User: A proline sits just ahead of an exposed strand on my target, a phosphoesterase. How does my minibinder meet that site?

Target: MQRIGGRRGAGSPLVGVISDTHGLLRPEAVAALAGVDTIVHAGDIGSAEILDALRRIAPVIAVRGNNDRDAWAAALPEIARLEIGETRIWVVHDLKELAEDPASAGVGVVISGHSHRPRVERQAGLLLLNPGSAGPRRFSLPVAVARLHLAPAGPRAEIVELAVAGPGRGSRPTRRRGLDGARGTGAVSAGGGAR

Starting binder: QSLAEALAEFAERLRRLSSSKNEKEKKKERKLVLFIKAKREGDTTRYTIRIEGKGYTAAELEVIIELYAFMLKRQGKEVEIELKVKGSYSHQ

Folding the sequences together gives this model.
């Protein structure tokens, strides 16, 4: 029997978004990207083998980050402008590198990395998405990827915080001695980052 | 051939092209923009790829777009490739 083509092609496009791997591709990241139609890597990849591994999951679109200086990265663009279905998406590692206003160009999503800080922010018809870093931890920042749904009602992003071993990866926020969330940000399914 | 091996090969081809003496002076402010359109057609997805490269020669852009076609090509997928240089300016 076949439920193959209909199932896979029937839903809205799902884009896996990963960034700042810095030479480390975690099994948890691979699991979180399962089933996506396309993967976007927003730069600071660190190793060509990471692109190879991601390509086994889905077609890969990658831009060069400021640390991708090895010879293998020479052909990666600084900017990728995508049109997937009816959604225009711009990908750049560092937002400061954009010279043109995405809103004026009818862009629905801007994907970036660099800061290692997950971000899902809406400005009118524009979604600003940073998946965070999927690589080695930096300070107490979360380790994460994102899933971007290109639904007819508009793009919607979900940060997926990875449950990785080690300090600063609090999947157990039981001991939040801190003050309440005067700064609640992560409007996502990923657990709140421990600080 | 793995993607890592292909990337290394394409990078070397680019290095050889960039070693031309007169070409180096024109490349101070290089910028490479990749355009990809993905359109579902029945049970397959058609990719259309375009590249614009300020400060790149046509030969260099051909190598880059060939690599991207390789990166996007999977068994059973169609890739349509279109090469354009930003500015309409010939490098001949």
């Amino acid at each position: 029997m076949q439920r193959i083509g209909g199932r896979r092609g029937a839903g809205s496009p799902l884009v896996g978004v990963i960034s700042d791997t810095h030479g480390l591709l975690r099994p948890e990241a691979v699991a979180a990207l399962a089933g996506v139609d396309t993967i976007v890597h927003a730069g600071d990849i660190g190793s060509a083998e990471i692109l190879d591994a991601l390509r086994r999951i889905a077609p890969v679109i990658a831009v060069r980050g400021n640390n991708d200086r090895d010879a293998w990265a020479a052909a990666l663009p600084e900017i990728a402008r995508l049109e997937i279905g009816e959604t225009r998406i711009w990908v750049v590692h560092d937002l400061k590198e954009l010279a043109e206003d995405p809103a004026s160009a009818g862009v629905g999503v801007v994907i970036s990395g660099h800061s290692h800080r997950p971000r899902v922010e809406r400005q009118a018809g524009l979604l600003l998405l940073n998946p965070g870093s999927a690589g080695p931890r930096r300070f107490s920042l979360p380790v994460a990827v994102a899933r971007l749904h290109l639904a007819p009602a508009g793009p919607r992003a979900e940060i997926v915080e990875l449950a990785v071993a080690g300090p600063g990866r609090g999947s157990r926020p039981t001991r939040r001695r801190g003050l309440d969330g005067a700064r609640g940000t992560g409007a996502v399914s990923a657990g709140g980052g421990a600080r | 051939q793995s993607l890592a091996e292909a990337l290394a090969e394409f990078a070397e081809r680019l290095r050889r092209l960039s070693s031309s003496k007169n070409e180096k002076e024109k490349k101070k402010e290089r910028k490479l923009v990749l355009f990809i359109k993905a359109k579902r057609e029945g049970d397959t997805t058609r990719y259309t790829i375009r590249i614009e490269g300020k400060g790149y020669t046509a030969a260099e852009l051909e190598v880059i777009i060939e690599l991207y076609a390789f990166m996007l090509k999977r068994q059973g997928k169609e890739v349509e490739i279109e090469l354009k240089v930003k500015g309409s300016y010939s490098h001949q």

Advisor: Every structure and outcome here is computed, from an assessment of the predicted interface, rather than measured. The binder's first strand pairs with the target backbone from Glu78 to Gly85, next to that proline, Pro77. Its first helix lies against target Ala48, Asp52 and Trp72. Throughout, changed residues are the binder's and their contact partners are the target's.

User: The first step is F35E/I36Y. Phe35 rests on Arg81, and Ile36 on Ile61 and Leu82. What happens?

Advisor: Predicted affinity holds about level, so the start remains the incumbent, the design to beat. Glu35 forms a salt bridge with Arg81 and Tyr36 additionally reaches Ile84, without net benefit.

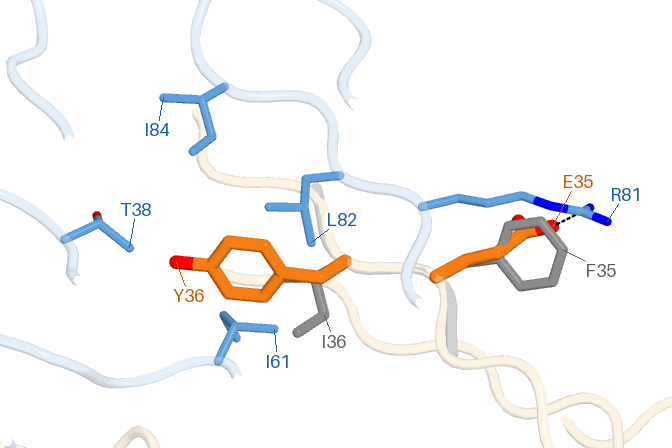
F35E/I36Y, with old side chains gray, new ones orange and target residues blue, including Ile61, Arg81 and Ile84. In every panel, a dashed line is a polar contact in that particular model; the text follows the consensus of the predictions, so the two can differ.

User: What about L7A/K31N/L34R? Leu7 touches Ala48 and Trp72, Lys31 grazes Glu78, and Leu34 lies against Pro77.

Advisor: Predicted affinity falls sharply. No reliable binding arrangement emerges, possibly because a charge suits the nonpolar proline poorly, though shortening Leu7 could also matter.

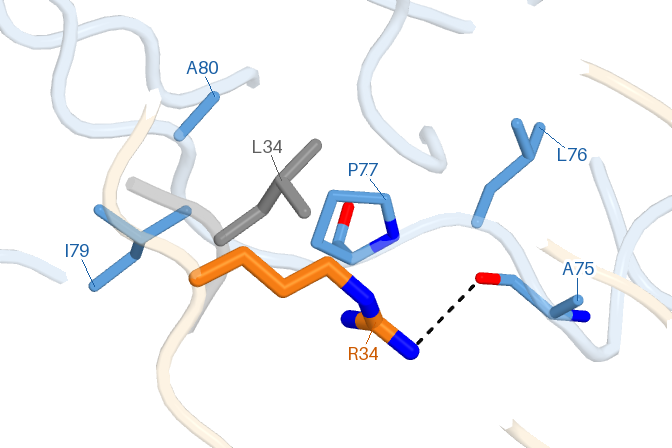
L34R beside target Leu76, Pro77 and Ile79.

User: And E29F/V33T/K37R? Glu29 has no stable partner, Val33 meets Ile79 and Arg81, and Lys37 meets Glu83.

Advisor: This is predicted to bind better and becomes the incumbent. Arg37 makes a salt bridge with Glu83, a plausible but unisolated cause. Thr33 keeps valine's partners, and Phe29 stays unengaged.

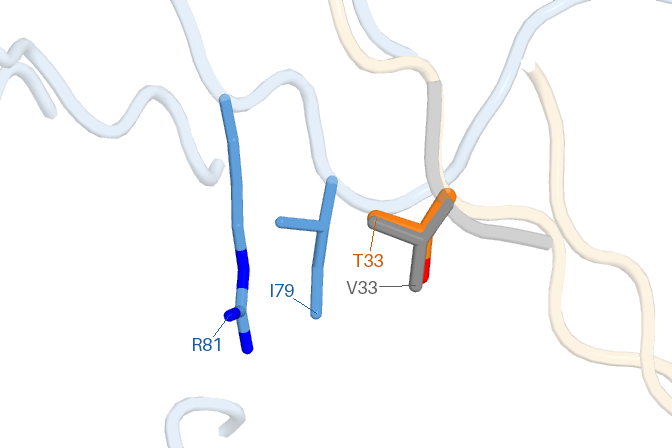
V33T with target Ile79 and Arg81.

User: Next is T33V/F35D. Both old residues touch Arg81, and Thr33 also touches Ile79.

Advisor: Predicted affinity decreases. Val33 keeps those neighbours, and binder Asp35 and Glu52 both pair with Arg81's charge, but binder Ala11 and Ile64 lose contacts. The salt bridges may not repay the lost packing.

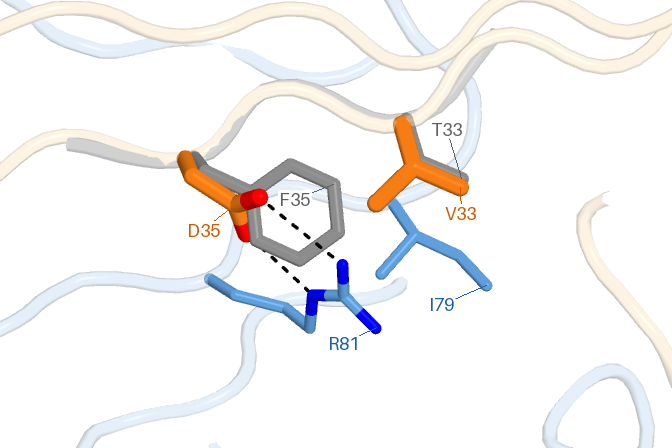
T33V/F35D against target Ile79 and Arg81.

User: How does L3N/A8R/A38I fare? Leu3 sits against Leu51, Asp52 and Arg55, Ala8 lacks a regular partner, and Ala38 touches Ile84.

Advisor: Predicted affinity rises, and all three carry forward. Asn3 hydrogen-bonds to Arg55, Arg8 forms a salt bridge with Glu49, and binder Ser2 gains a bond to Asp52. Ile38 offers Ile84 a larger nonpolar group. Either polar matching or fuller packing could be responsible.

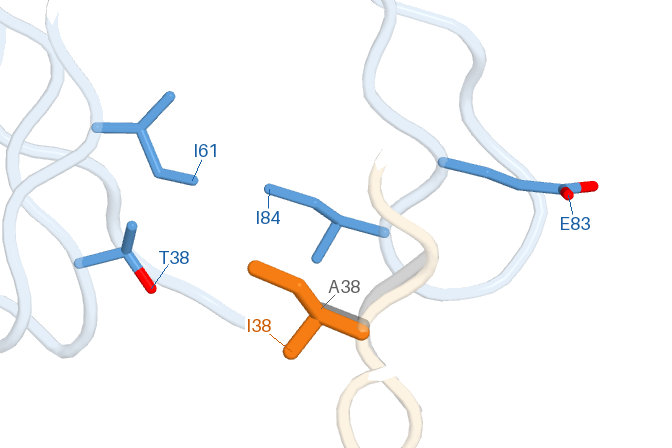
A38I near target Ile61, Glu83 and Ile84.

User: Consider T33V/I38A/R74K. Thr33 touches Ile79, Ile38 touches Ile84, and Arg74 lies against the similarly charged Arg55.

Advisor: The combination is expected to hurt. Lys74 shifts to Ile57, Ala58 and Pro59, Val33 adds Arg81, and Ala38 still meets Ile84. Undoing two earlier changes may outweigh any relief of repulsion.

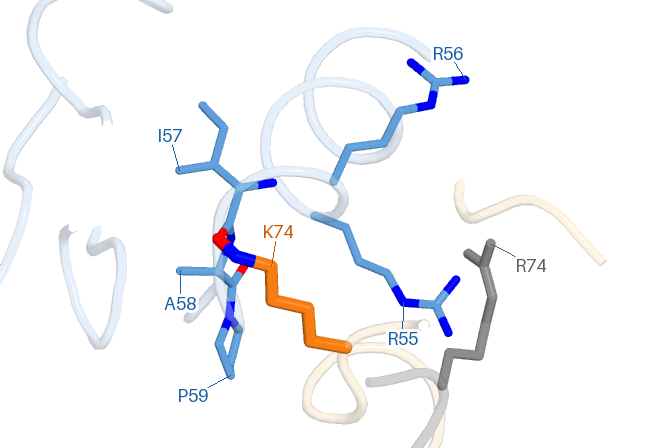
R74K near target Arg55, Ile57 and Pro59, with the old binder overlaid on the new pose.

User: What of R8H/L14F/I36K? Arg8 pairs with Glu49, Leu14 covers Ala74 and Ala75, and Ile36 contacts Ile61.

Advisor: It is predicted to bind worse. The binder shifts, His8 loses the salt bridge, Phe14 keeps only Ala74, and Lys36 stays beside Ile61. Binder Ser2 and Asn3 lose bonds to Asp52, suggesting a loosened helix.

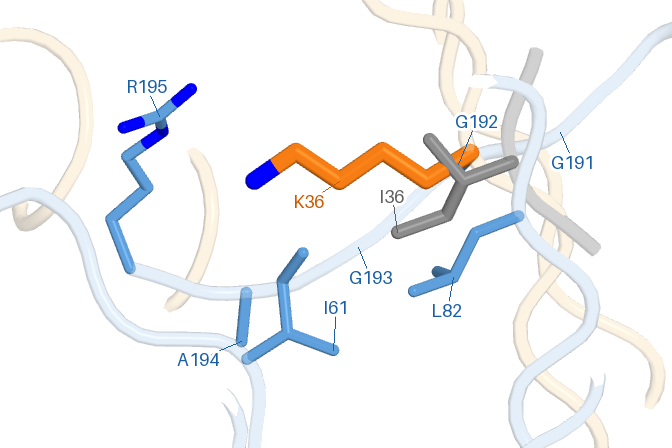
I36K with target Ile61, Leu82 and the tail from Gly191 to Arg195.

User: And N3S/Y56L? Asn3 bonds to Asp52 and Arg55, while Tyr56 brushes Ala74.

Advisor: The pair is predicted to be neutral, so the incumbent stands. Ser3 bonds to both partners, suggesting another small polar residue can serve, and Leu56 makes no lasting contact.

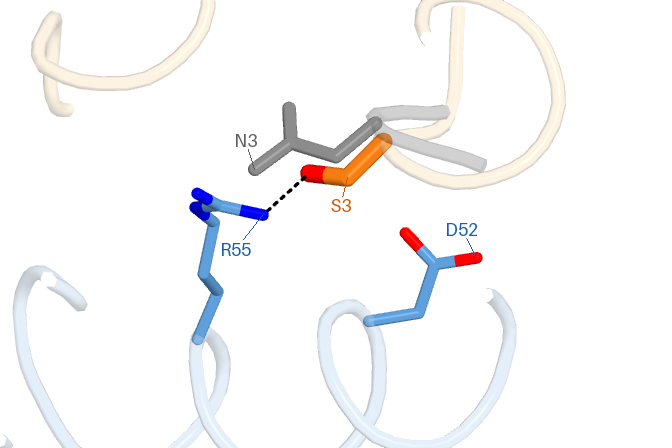
N3S beside target Asp52 and Arg55.

User: Then N3K/I36H/R37N? Asn3 holds Asp52 and Arg55, Ile36 touches Ile61, and Arg37 pairs with Glu83.

Advisor: Predicted affinity falls. His36 retains Ile61, but Lys3 disengages, Asn37 only skims Glu83, and binder Ala4 leaves Ala48 and Glu49. Losses on both helix and strand probably contribute.

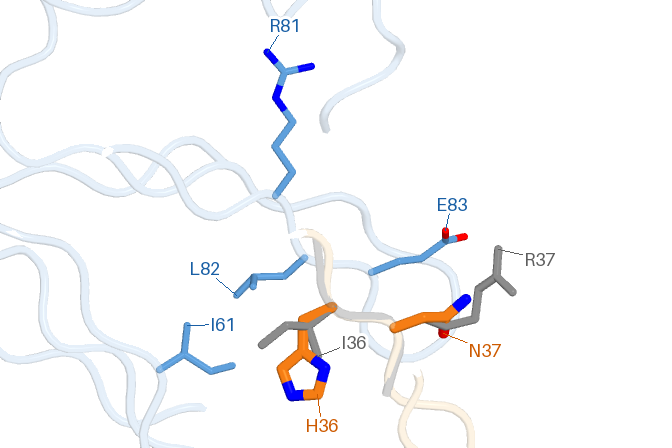
I36H/R37N with target Ile61, Arg81 and Glu83.

User: What does L34W/Y47E/M71D do? Leu34 rests on Pro77, Tyr47 grazes Pro59, and Met71's backbone bonds to Arg55.

Advisor: It is predicted to be strongly deleterious. The binder cannot be placed with confidence. Tryptophan may be too bulky beside target Pro77, although the two new acids could share the blame.

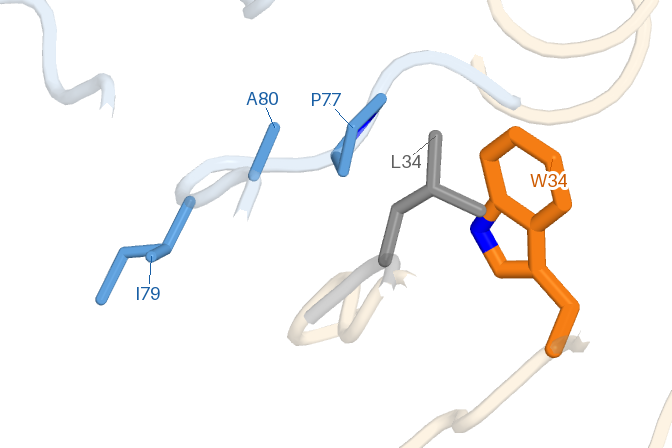
L34W near target Pro77, Ile79 and Ala80, with the variant overlaid on the earlier pose.

User: And L34G/F35M/Q75E? The old residues contact Pro77, Arg81 and Pro59, respectively.

Advisor: This step is predicted to bind worse. Gly34 keeps the backbone pairing but loses Pro77, Met35 stays on Arg81, and Glu75 leaves Pro59. Glycine's flexibility and missing side chain are likely costs.

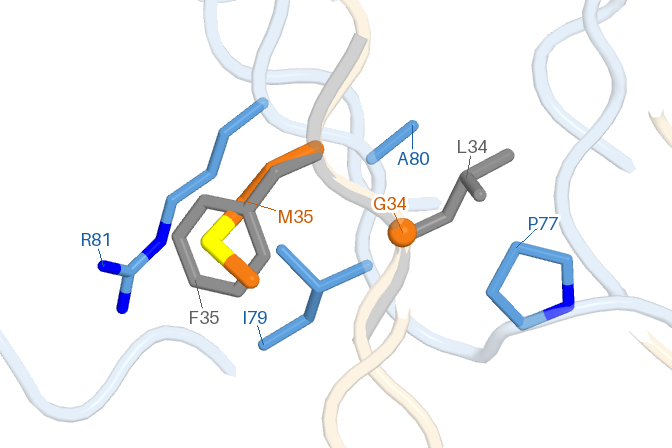
L34G/F35M along target Pro77, Ile79 and Arg81.

User: How about A4M/L7Y/R37Y? Ala4 meets Ala48, Glu49 and Asp52, Leu7 touches Trp72, and Arg37 pairs with Glu83.

Advisor: Predicted affinity is essentially unchanged, and the incumbent stays. Met4 lies against the same residues, while Tyr7 adds Ala48 and a bond to Trp72's backbone. Tyr37 cannot keep the salt bridge, so gains and losses may cancel.

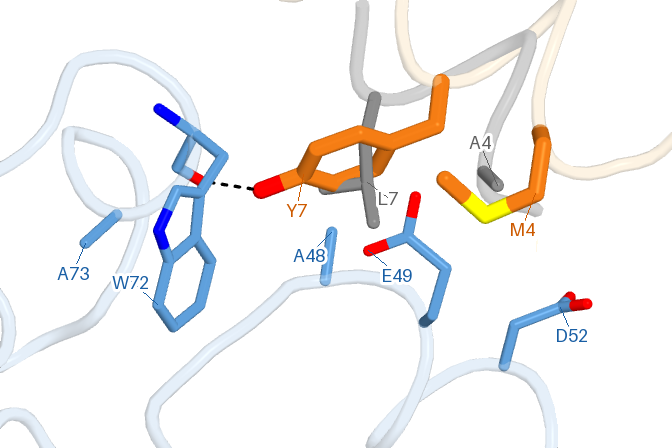
A4M/L7Y near target Ala48, Asp52 and Trp72, with the old binder overlaid on the new pose.

User: Next is Q75A/K77V. Gln75 leans on Pro59, and Lys77 has no consistent partner.

Advisor: Predicted affinity increases, making this the incumbent. Ala75 leaves Pro59 and Val77 only brushes it, but binder Tyr47 gains a bond to Thr38, and Arg74 one to Arg55's backbone. Bonds to target Gly85 and Gly11 disappear. The benefit may be indirect, since the new side chains' contacts don't explain it.

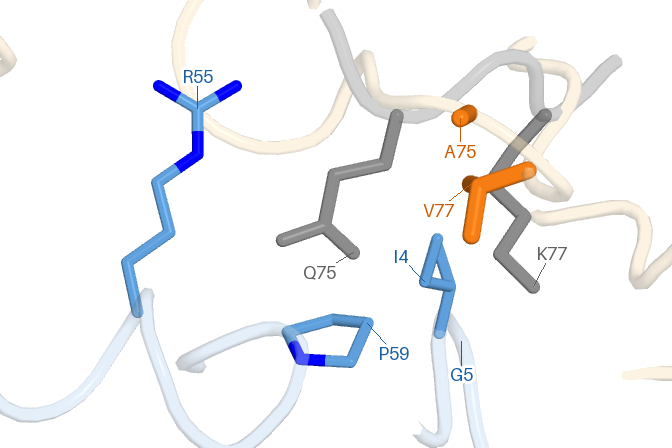
Q75A/K77V near target Arg55 and Pro59.

User: What about L32I/A75S? Leu32 touches Pro77 and pairs with the backbone of Glu78 and Ile79, while Ala75 is unengaged.

Advisor: The predicted effect is neutral, so neither is kept. Ile32 preserves leucine's contacts, as suits a similar side chain. Ser75 reaches Pro59, while binder Asn3 and Met71 let go of Arg55.

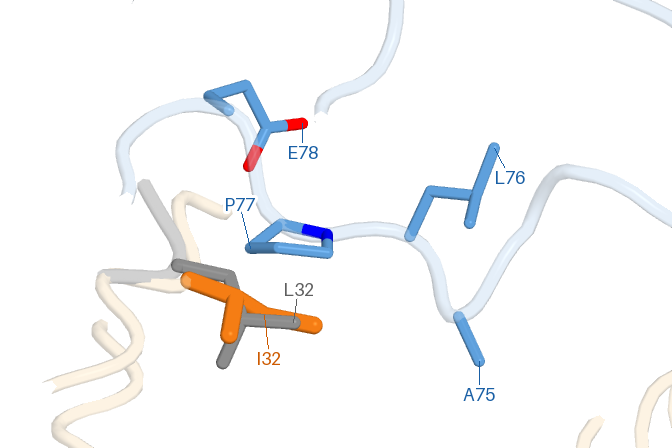
L32I beside target Pro77 and Glu78.

User: And L34K/F35Q, where Leu34 sits on Pro77 and Phe35 on Arg81?

Advisor: Predicted affinity decreases steeply, leaving no dependable model of the complex. Together with the arginine, tryptophan and glycine variants, this suggests binder position 34 needs a medium-sized hydrophobic residue, although it never changes alone.

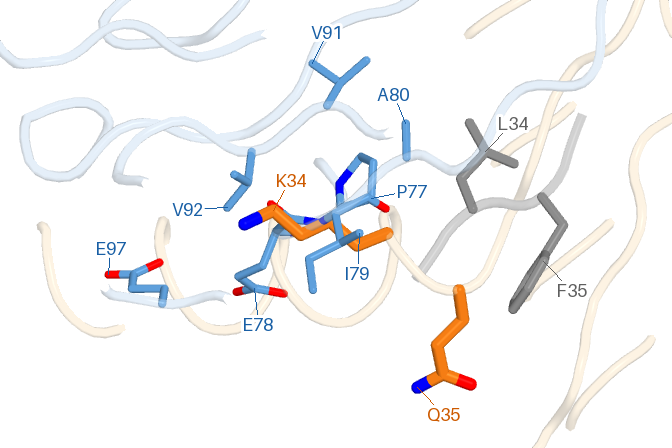
L34K/F35Q near target Pro77, Ile79 and Ala80, with the variant overlaid on the earlier pose.

User: Consider N3K/F35W/L67I. Asn3 bonds to Asp52 and Arg55, Phe35 contacts Arg81, and Leu67 skims Ala75.

Advisor: These changes are expected to hurt. Lys3 forms a salt bridge with Asp52, Trp35 keeps Arg81, and Ile67 settles on target Ala75. However, binder Ala4 loses its contacts, as in the other Lys3 variant, so lysine may unseat the helix's start.

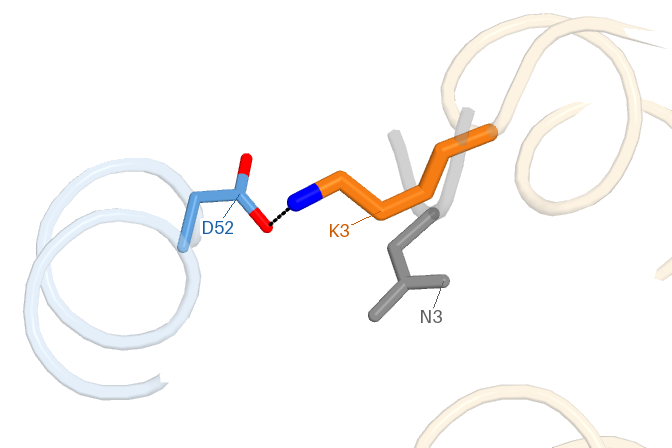
N3K at target Asp52, with the old binder overlaid on the new pose.

User: What does A11G/K73R do? Ala11 touches Ala71, and Lys73's backbone bonds to Arg55.

Advisor: Predicted affinity hardly moves, and the incumbent remains. Gly11 only grazes Ala71 and Arg73 disengages. New contacts from binder Leu7 to Ala48, and binder Ala75 to Arg55 and Pro59, may compensate.

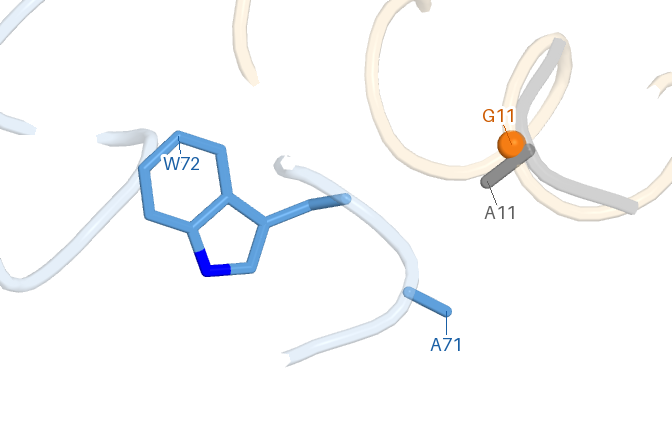
A11G beside target Ala71 and Trp72.

User: Which design is best overall?

Advisor: The one carrying L3N/A8R/E29F/V33T/K37R/A38I/Q75A/K77V. It is predicted to bind far better than the start, with a confidently modelled interface.

Final binder: QSNAEALREFAERLRRLSSSKNEKEKKKFRKLTLFIRIKREGDTTRYTIRIEGKGYTAAELEVIIELYAFMLKRAGVEVEIELKVKGSYSHQ

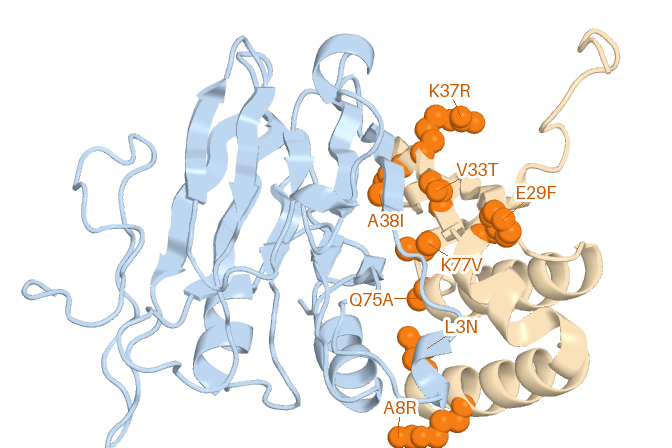
The final complex, target pale blue and binder pale orange, with side chains that differ from the start as orange spheres.

User: So what does this target want from a binder?

Advisor: The predictions favor a strand paired with the target backbone from Glu78 to Glu83, with binder Leu34 against Pro77 and leucine or isoleucine at position 32. Along that strand, the best design places Thr33 and Phe35 by Arg81, nonpolar Ile36 and Ile38 against Ile61 and Ile84, and Arg37 by Glu83, though that salt bridge is absent from the final model.

On the binder's first helix, they favor a small polar residue at position 3 for Asp52 and Arg55, leucine or tyrosine at 7 for Trp72, and arginine at 8 for Glu49. Near target Pro59, they favor small, uncharged residues at binder positions 75 and 77.

Because changes come in groups, these preferences are inferences. The predictions argue against lysine at binder position 3, against assuming that any added salt bridge helps, and above all against charge, great bulk or glycine at position 34.